The target is a polymerase beta nucleotidyltransferase domain-containing protein from Halobacteroidaceae, possibly a single domain of it: MELKADKLITPDEISIVVNRLLTAYHPNTKSIYLFGSYAWGNPNEDSDLDIMVVLKEAQQNPHKRVVKGYKALRGIMTPTDLIVYTEEEYKKLLKDEFSLCNHIVKEGKKLYEC

The starting binder is an antibody Fv: VH: QVQLQESGPGLVKPSETLSLTCTVSGFSVSNANWHWVRQAPGKGLEWLGVILSNGATKYNTPFTSRLTISVDTSKNQFSLKLSSVTAADTAVYYCARSQGGYFSHWGQGTLVTVSS VL: EIVLTQSPDFQSVTPKEKVTITCRASQSVLLSLHWYQQKPDQSPKLLIKHASTLQSGIPSRFSGSGSGTDFTLTINSLEAEDAATYYCQQNLVTPWTFGQGTKLEIK

Binder residues are marked VH or VL and numbered sequentially along each chain; unmarked residues belong to the target. All structures and outcomes here come from computed predictions, not from measurement.

The site spans helices, strands and loops. CDR-H2 and VL Thr94 gather around the loop residue Phe98, while VH Asn33 and VH Ser53 hydrogen-bond to helical His103. VL Leu30 lies against Tyr85 and Glu89, VL Leu31 against Pro62, His63 and Val66, and VL Leu92 against Leu93. VL His50 meets Ile83, and the framework residue VL Lys49 forms salt bridges with Asp48 and Asp81.

## Mutant 1: VH Thr57Phe

When VH Thr57Phe enters the binder, predicted affinity holds. Both side chains only graze Phe98 from CDR-H2, so the added ring apparently finds little to bury. The starting design remains the running best.

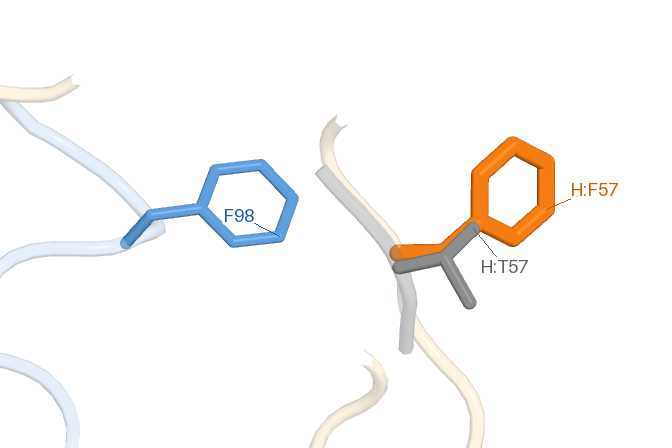
VH Thr57Phe beside Phe98, with the old side chain gray, the new one orange and the target blue. Here and below, any dashes link polar atoms that lie close in one sampled model; the description keeps to bonds found in a majority of the models.

## Mutant 2: VH Asn33Ser + VL Ser32Leu

Modelling places this pair far below the running best. Beforehand, VH Asn33 in CDR-H1 hydrogen-bonds to His103, and VL Ser32 in CDR-L1 brushes Tyr85. The mutant cannot be placed reliably on the target. Serine may be too short for the bond, or leucine too bulky, but the effects cannot be separated.

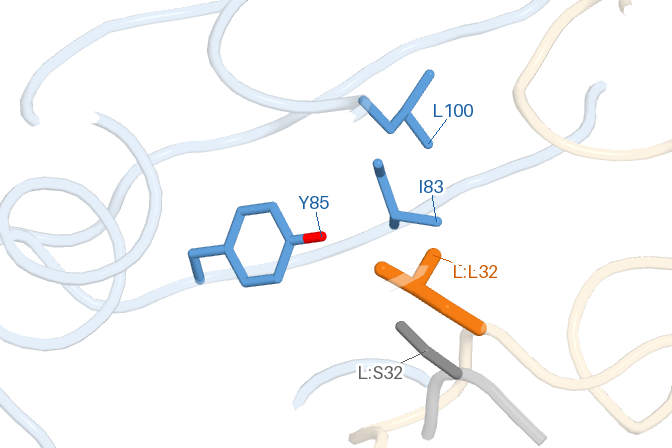
VL Ser32Leu with Ile83, Tyr85 and Leu100.

## Mutant 3: VL Leu31Ala + VL Thr94Tyr

These swaps are predicted to underperform the running best by a wide margin. VL Leu31 in CDR-L1 normally covers Pro62, His63 and Val66, and VL Thr94 in CDR-L3 meets Phe98. No dependable complex emerges. Alanine removes hydrophobic surface and tyrosine may crowd Phe98, so either could contribute.

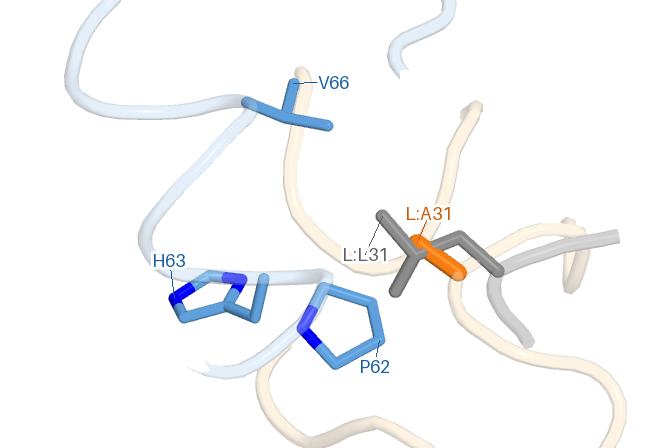
VL Leu31Ala with Pro62, His63 and Val66.

## Mutant 4: VL Leu92Met

VL Leu92Met gives a loss in computed affinity. This CDR-L3 position rests against Leu93 before and after, so the contacts do not explain the loss. A branched side chain may fit better than the more flexible methionine.

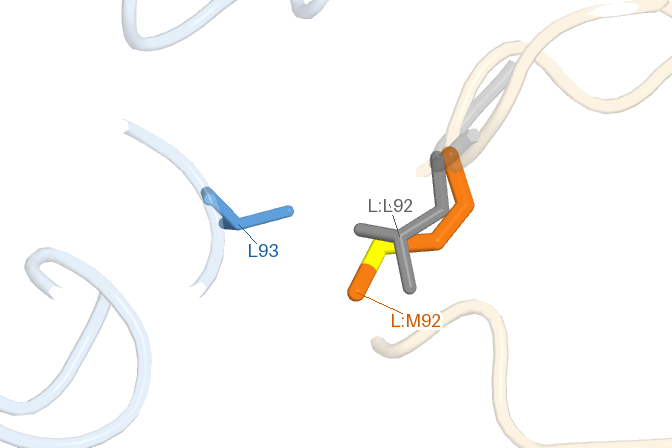
VL Leu92Met beside Leu93.

## Mutant 5: VH Ser53Tyr

With VH Ser53Tyr, the binder is expected to bind more tightly. The CDR-H2 serine's hydrogen bonds to His103 and Glu107 give way to tyrosine packing against both, and VL Leu30 gains contact with Pro62. Covering this helix face with a ring is plausibly worth more than small polar contacts that compete with water. The swap is carried forward.

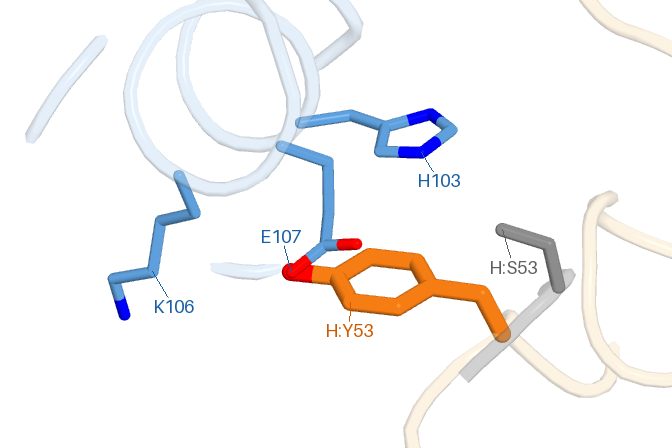
VH Ser53Tyr with His103, Lys106 and Glu107.

## Mutant 6: VH Asn33Asp

With VH Asn33Asp, the modelled association deteriorates. Aspartate keeps asparagine's hydrogen bond to His103, so no lost contact accounts for the result. One possibility is that the charged group costs more to strip of water than the neutral amide.

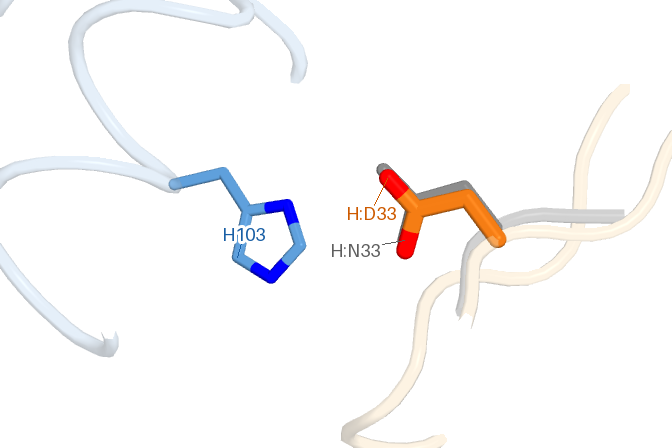
VH Asn33Asp beside His103.

## Mutant 7: VH Gln99Glu + VL Leu31Ala

When both swaps are introduced, predicted affinity falls. VH Gln99 in CDR-H3 lies against Trp40 in the running best. Glutamate instead contacts Gly36 and hydrogen-bonds to the Ser37 backbone, but sits near the like-charged Asp50. VL Ala31 gives up the leucine's contacts with Pro62, His63 and Val66, although VL Ser67 picks up the first two and VL His50 gains a hydrogen bond to Asp81. Repulsion, lost packing or both may outweigh these gains.

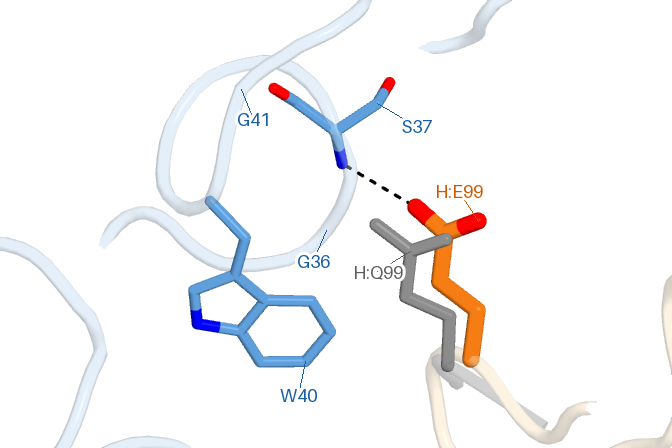
VH Gln99Glu with Gly36, Ser37, Trp40 and Gly41.

## Mutant 8: VH Ser104Ala

The prediction places VH Ser104Ala level with the running best. Neither residue at this CDR-H3 position makes lasting contact with the target, which probably makes the hydroxyl dispensable. The swap is not kept.

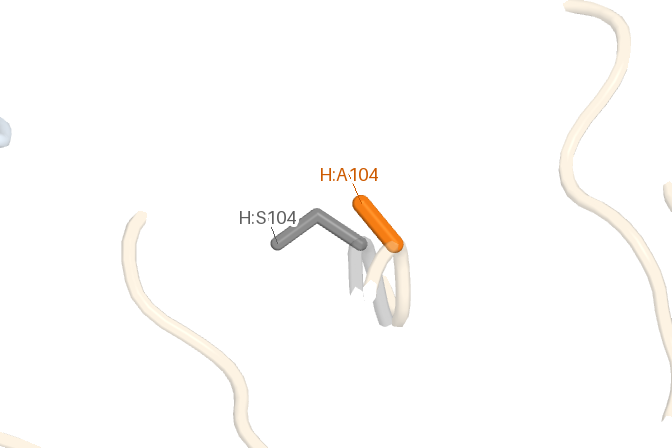
VH Ser104Ala, with no target residue near enough to draw.

## Mutant 9: VH Gln99Asp + VL Asn91Asp

This pair is predicted to outperform the running best. VH Asp99 leaves Trp40 without finding a stable partner, and VL position 91 in CDR-L3 only skims Leu100 either way. Elsewhere, VH Phe27 shifts from Asn42 to Gly41, VL Leu30 loses Pro62, and Asp81 trades its salt bridge with VL Lys49 for a hydrogen bond with VL His50. These contacts do not clearly explain the gain, and neither swap can be credited alone. Both are carried forward.

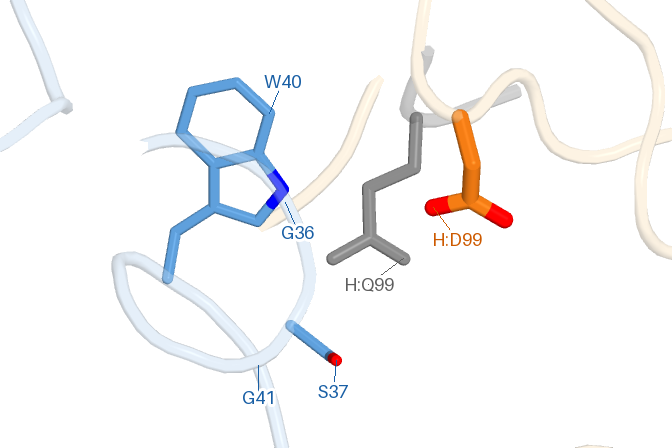
VH Gln99Asp with Gly36, Ser37, Trp40 and Gly41.

## Mutant 10: VL Thr53Lys

VL Thr53Lys gives a gain in computed affinity. The CDR-L2 threonine hydrogen-bonds to Tyr70, whereas lysine lies along Asp81, forms a salt bridge with it and hydrogen-bonds to the Thr80 backbone. VL Lys49 regains its bridge to Asp81 as VL His50 loses its bond there. A long, positive side chain appears well suited to this acidic stretch of strand, and the swap joins the running best.

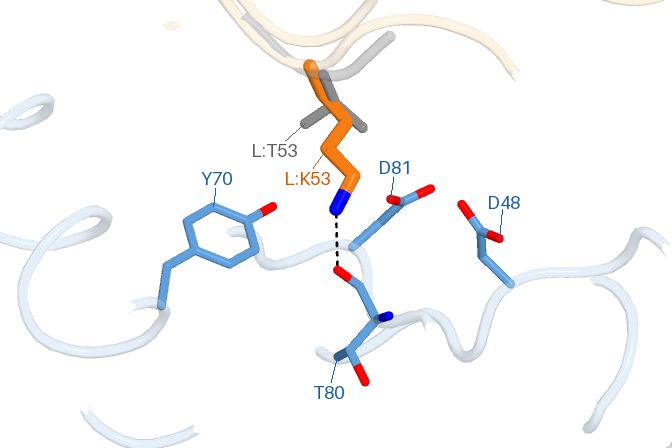
VL Thr53Lys with Asp48, Tyr70, Thr80 and Asp81.

## Mutant 11: VL Leu92Ile

With VL Leu92Ile, the binder is expected to bind about as tightly. Contact with Leu93 persists. Taken with the methionine result, this suggests a preference for branched aliphatic side chains. Leucine stays.

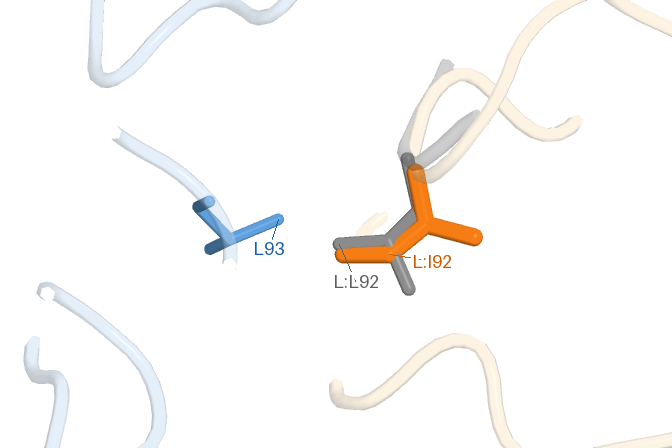
VL Leu92Ile beside Leu93.

## Mutant 12: VH Gly101Phe

With VH Gly101Phe, the modelled association deteriorates sharply. The CDR-H3 glycine scarcely reaches Leu100, while phenylalanine presses against both Phe35 and Leu100. However, VH Asn33 loses its bond to His103, VH Val50 loses Phe98, and VH Leu52 loses Glu97. The ring probably acts as a wedge, making local contacts while displacing neighboring loops.

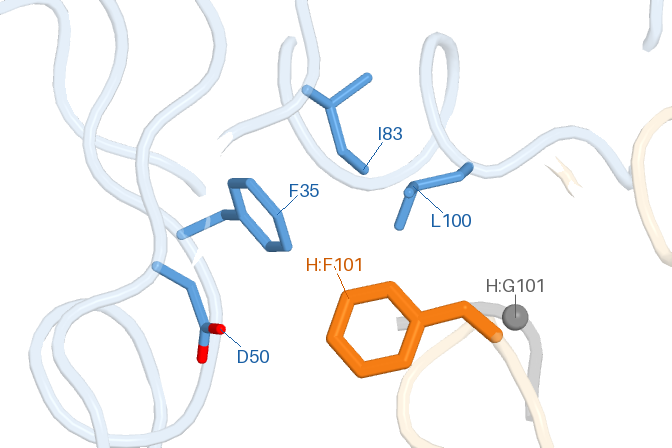
VH Gly101Phe with Phe35, Asp50, Ile83 and Leu100.

## Mutant 13: VL Lys53Phe

When VL Lys53Phe is introduced, predicted affinity holds. The lysine's salt bridge and backbone bond disappear, and the ring spreads over Asp48, Tyr70, Pro79, Thr80 and Asp81. VL Lys49 now touches Asp81 without a salt bridge, VL His50 hydrogen-bonds to it, and VL Thr94 loses Phe98. Broader packing seems to offset the losses. The running best keeps lysine.

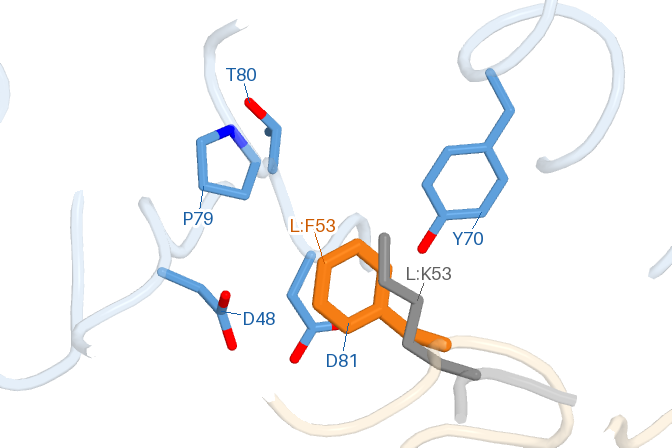
VL Lys53Phe with Asp48, Tyr70, Pro79, Thr80 and Asp81.

## Mutant 14: VH Lys58Leu + VL Lys53Phe

Modelling puts this pair far below the running best. VL Phe53 behaves much as before, though without Pro79, and VH position 58 in CDR-H2 contacts Phe98 as either lysine or leucine. Because VL Lys53Phe alone is neutral, the loss points to VH Lys58Leu, by itself or in combination. The contacts do not show why.

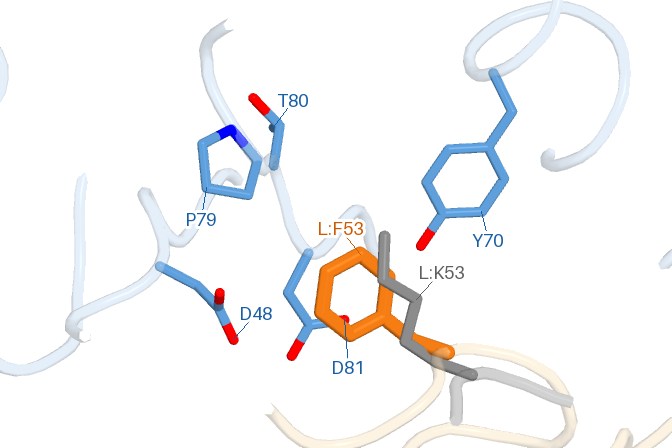
VL Lys53Phe among Asp48, Tyr70, Pro79, Thr80 and Asp81.

## Mutant 15: VH Asn31Val + VL Leu30Lys

These swaps are predicted to underperform the running best severely. VH Asn31 in CDR-H1 has only glancing contact with Trp40, whereas VL Leu30 in CDR-L1 rests on Tyr85 and Glu89. The mutant has no trustworthy bound arrangement. Lysine may spoil hydrophobic packing despite the nearby glutamate, but the valine could also contribute.

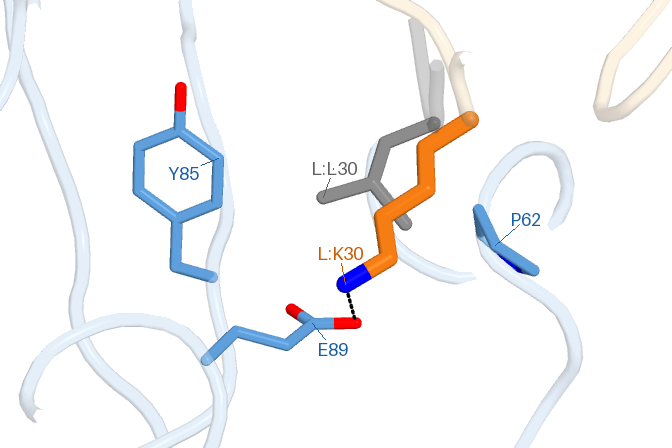
VL Leu30Lys with Pro62, Tyr85 and Glu89.

## Mutant 16: VL Leu30Tyr

VL Leu30Tyr gives a loss in computed affinity. Tyrosine keeps the leucine's contact with Glu89 but loses Tyr85. The larger, flat ring apparently cannot settle where leucine fits.

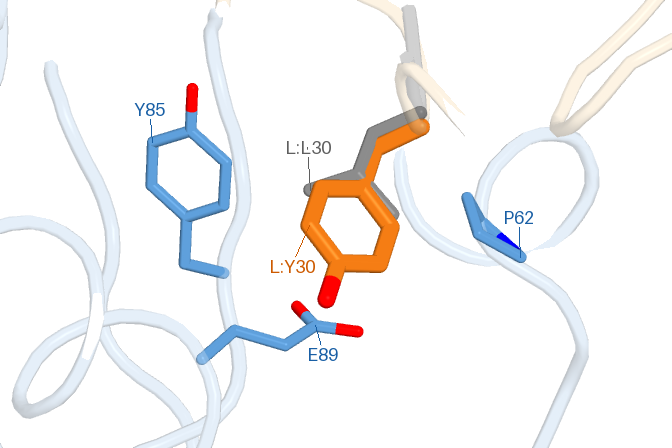
VL Leu30Tyr with Pro62, Tyr85 and Glu89.

## Mutant 17: VH Val50Tyr

With VH Val50Tyr, the binder is expected to bind much less tightly. The CDR-H2 valine is among the side chains surrounding Phe98, and tyrosine probably takes up room that the target's ring needs. The mutant yields no reliable complex to confirm this.

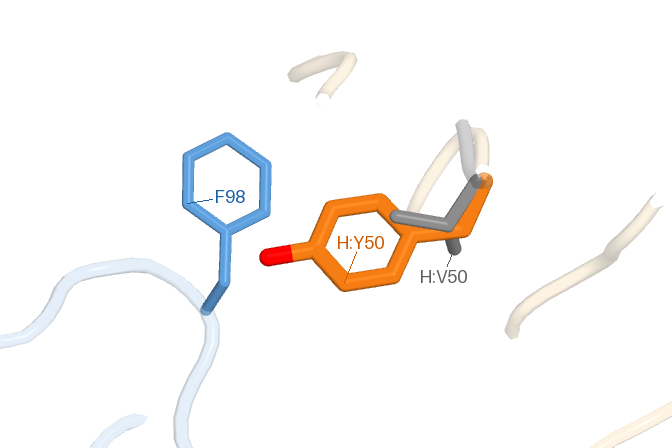
VH Val50Tyr beside Phe98, with the mutant laid onto the earlier design's pose.

## Overall best design

The overall best carries VH Ser53Tyr + VH Gln99Asp + VL Thr53Lys + VL Asn91Asp. Its interface is modelled with confidence, and it is predicted to bind far better than the start.

Final sequence: VH: QVQLQESGPGLVKPSETLSLTCTVSGFSVSNANWHWVRQAPGKGLEWLGVILYNGATKYNTPFTSRLTISVDTSKNQFSLKLSSVTAADTAVYYCARSDGGYFSHWGQGTLVTVSS VL: EIVLTQSPDFQSVTPKEKVTITCRASQSVLLSLHWYQQKPDQSPKLLIKHASKLQSGIPSRFSGSGSGTDFTLTINSLEAEDAATYYCQQDLVTPWTFGQGTKLEIK

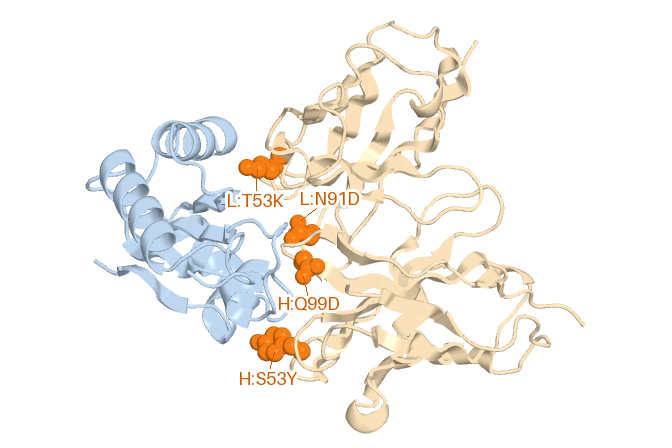
The whole final complex, with the target pale blue, the binder pale orange and side chains that differ from the start as orange spheres.

## What the target wants

The predictions favor preserving the enclosure of Phe98 by VH Val50, VH Leu52, VH Ala56, VH Lys58 and VL Thr94. At His103 they favor a neutral hydrogen-bonding partner, VH Asn33, alongside an aromatic VH Tyr53 that also covers Glu107.

In VL, they favor leucine at position 30 against Tyr85, and leucine or isoleucine at position 92 against Leu93. VL Leu31 is probably worth keeping, although it is never changed alone. Near Asp48 and Asp81, where VL Lys49 supplies positive charge, VL position 53 does about equally well with lysine's charge pairing or phenylalanine's packing. VH Asp99 and VL Asn91Asp are favored as a pair, for unclear reasons.

The predictions argue against large rings at VH positions 50 and 101 and VL position 30, aspartate at VH position 33, methionine at VL position 92, and probably leucine at VH position 58. Added bulk appears useful where it covers available target surface, and costly where it disturbs the existing fit around Phe98, His103 or Tyr85.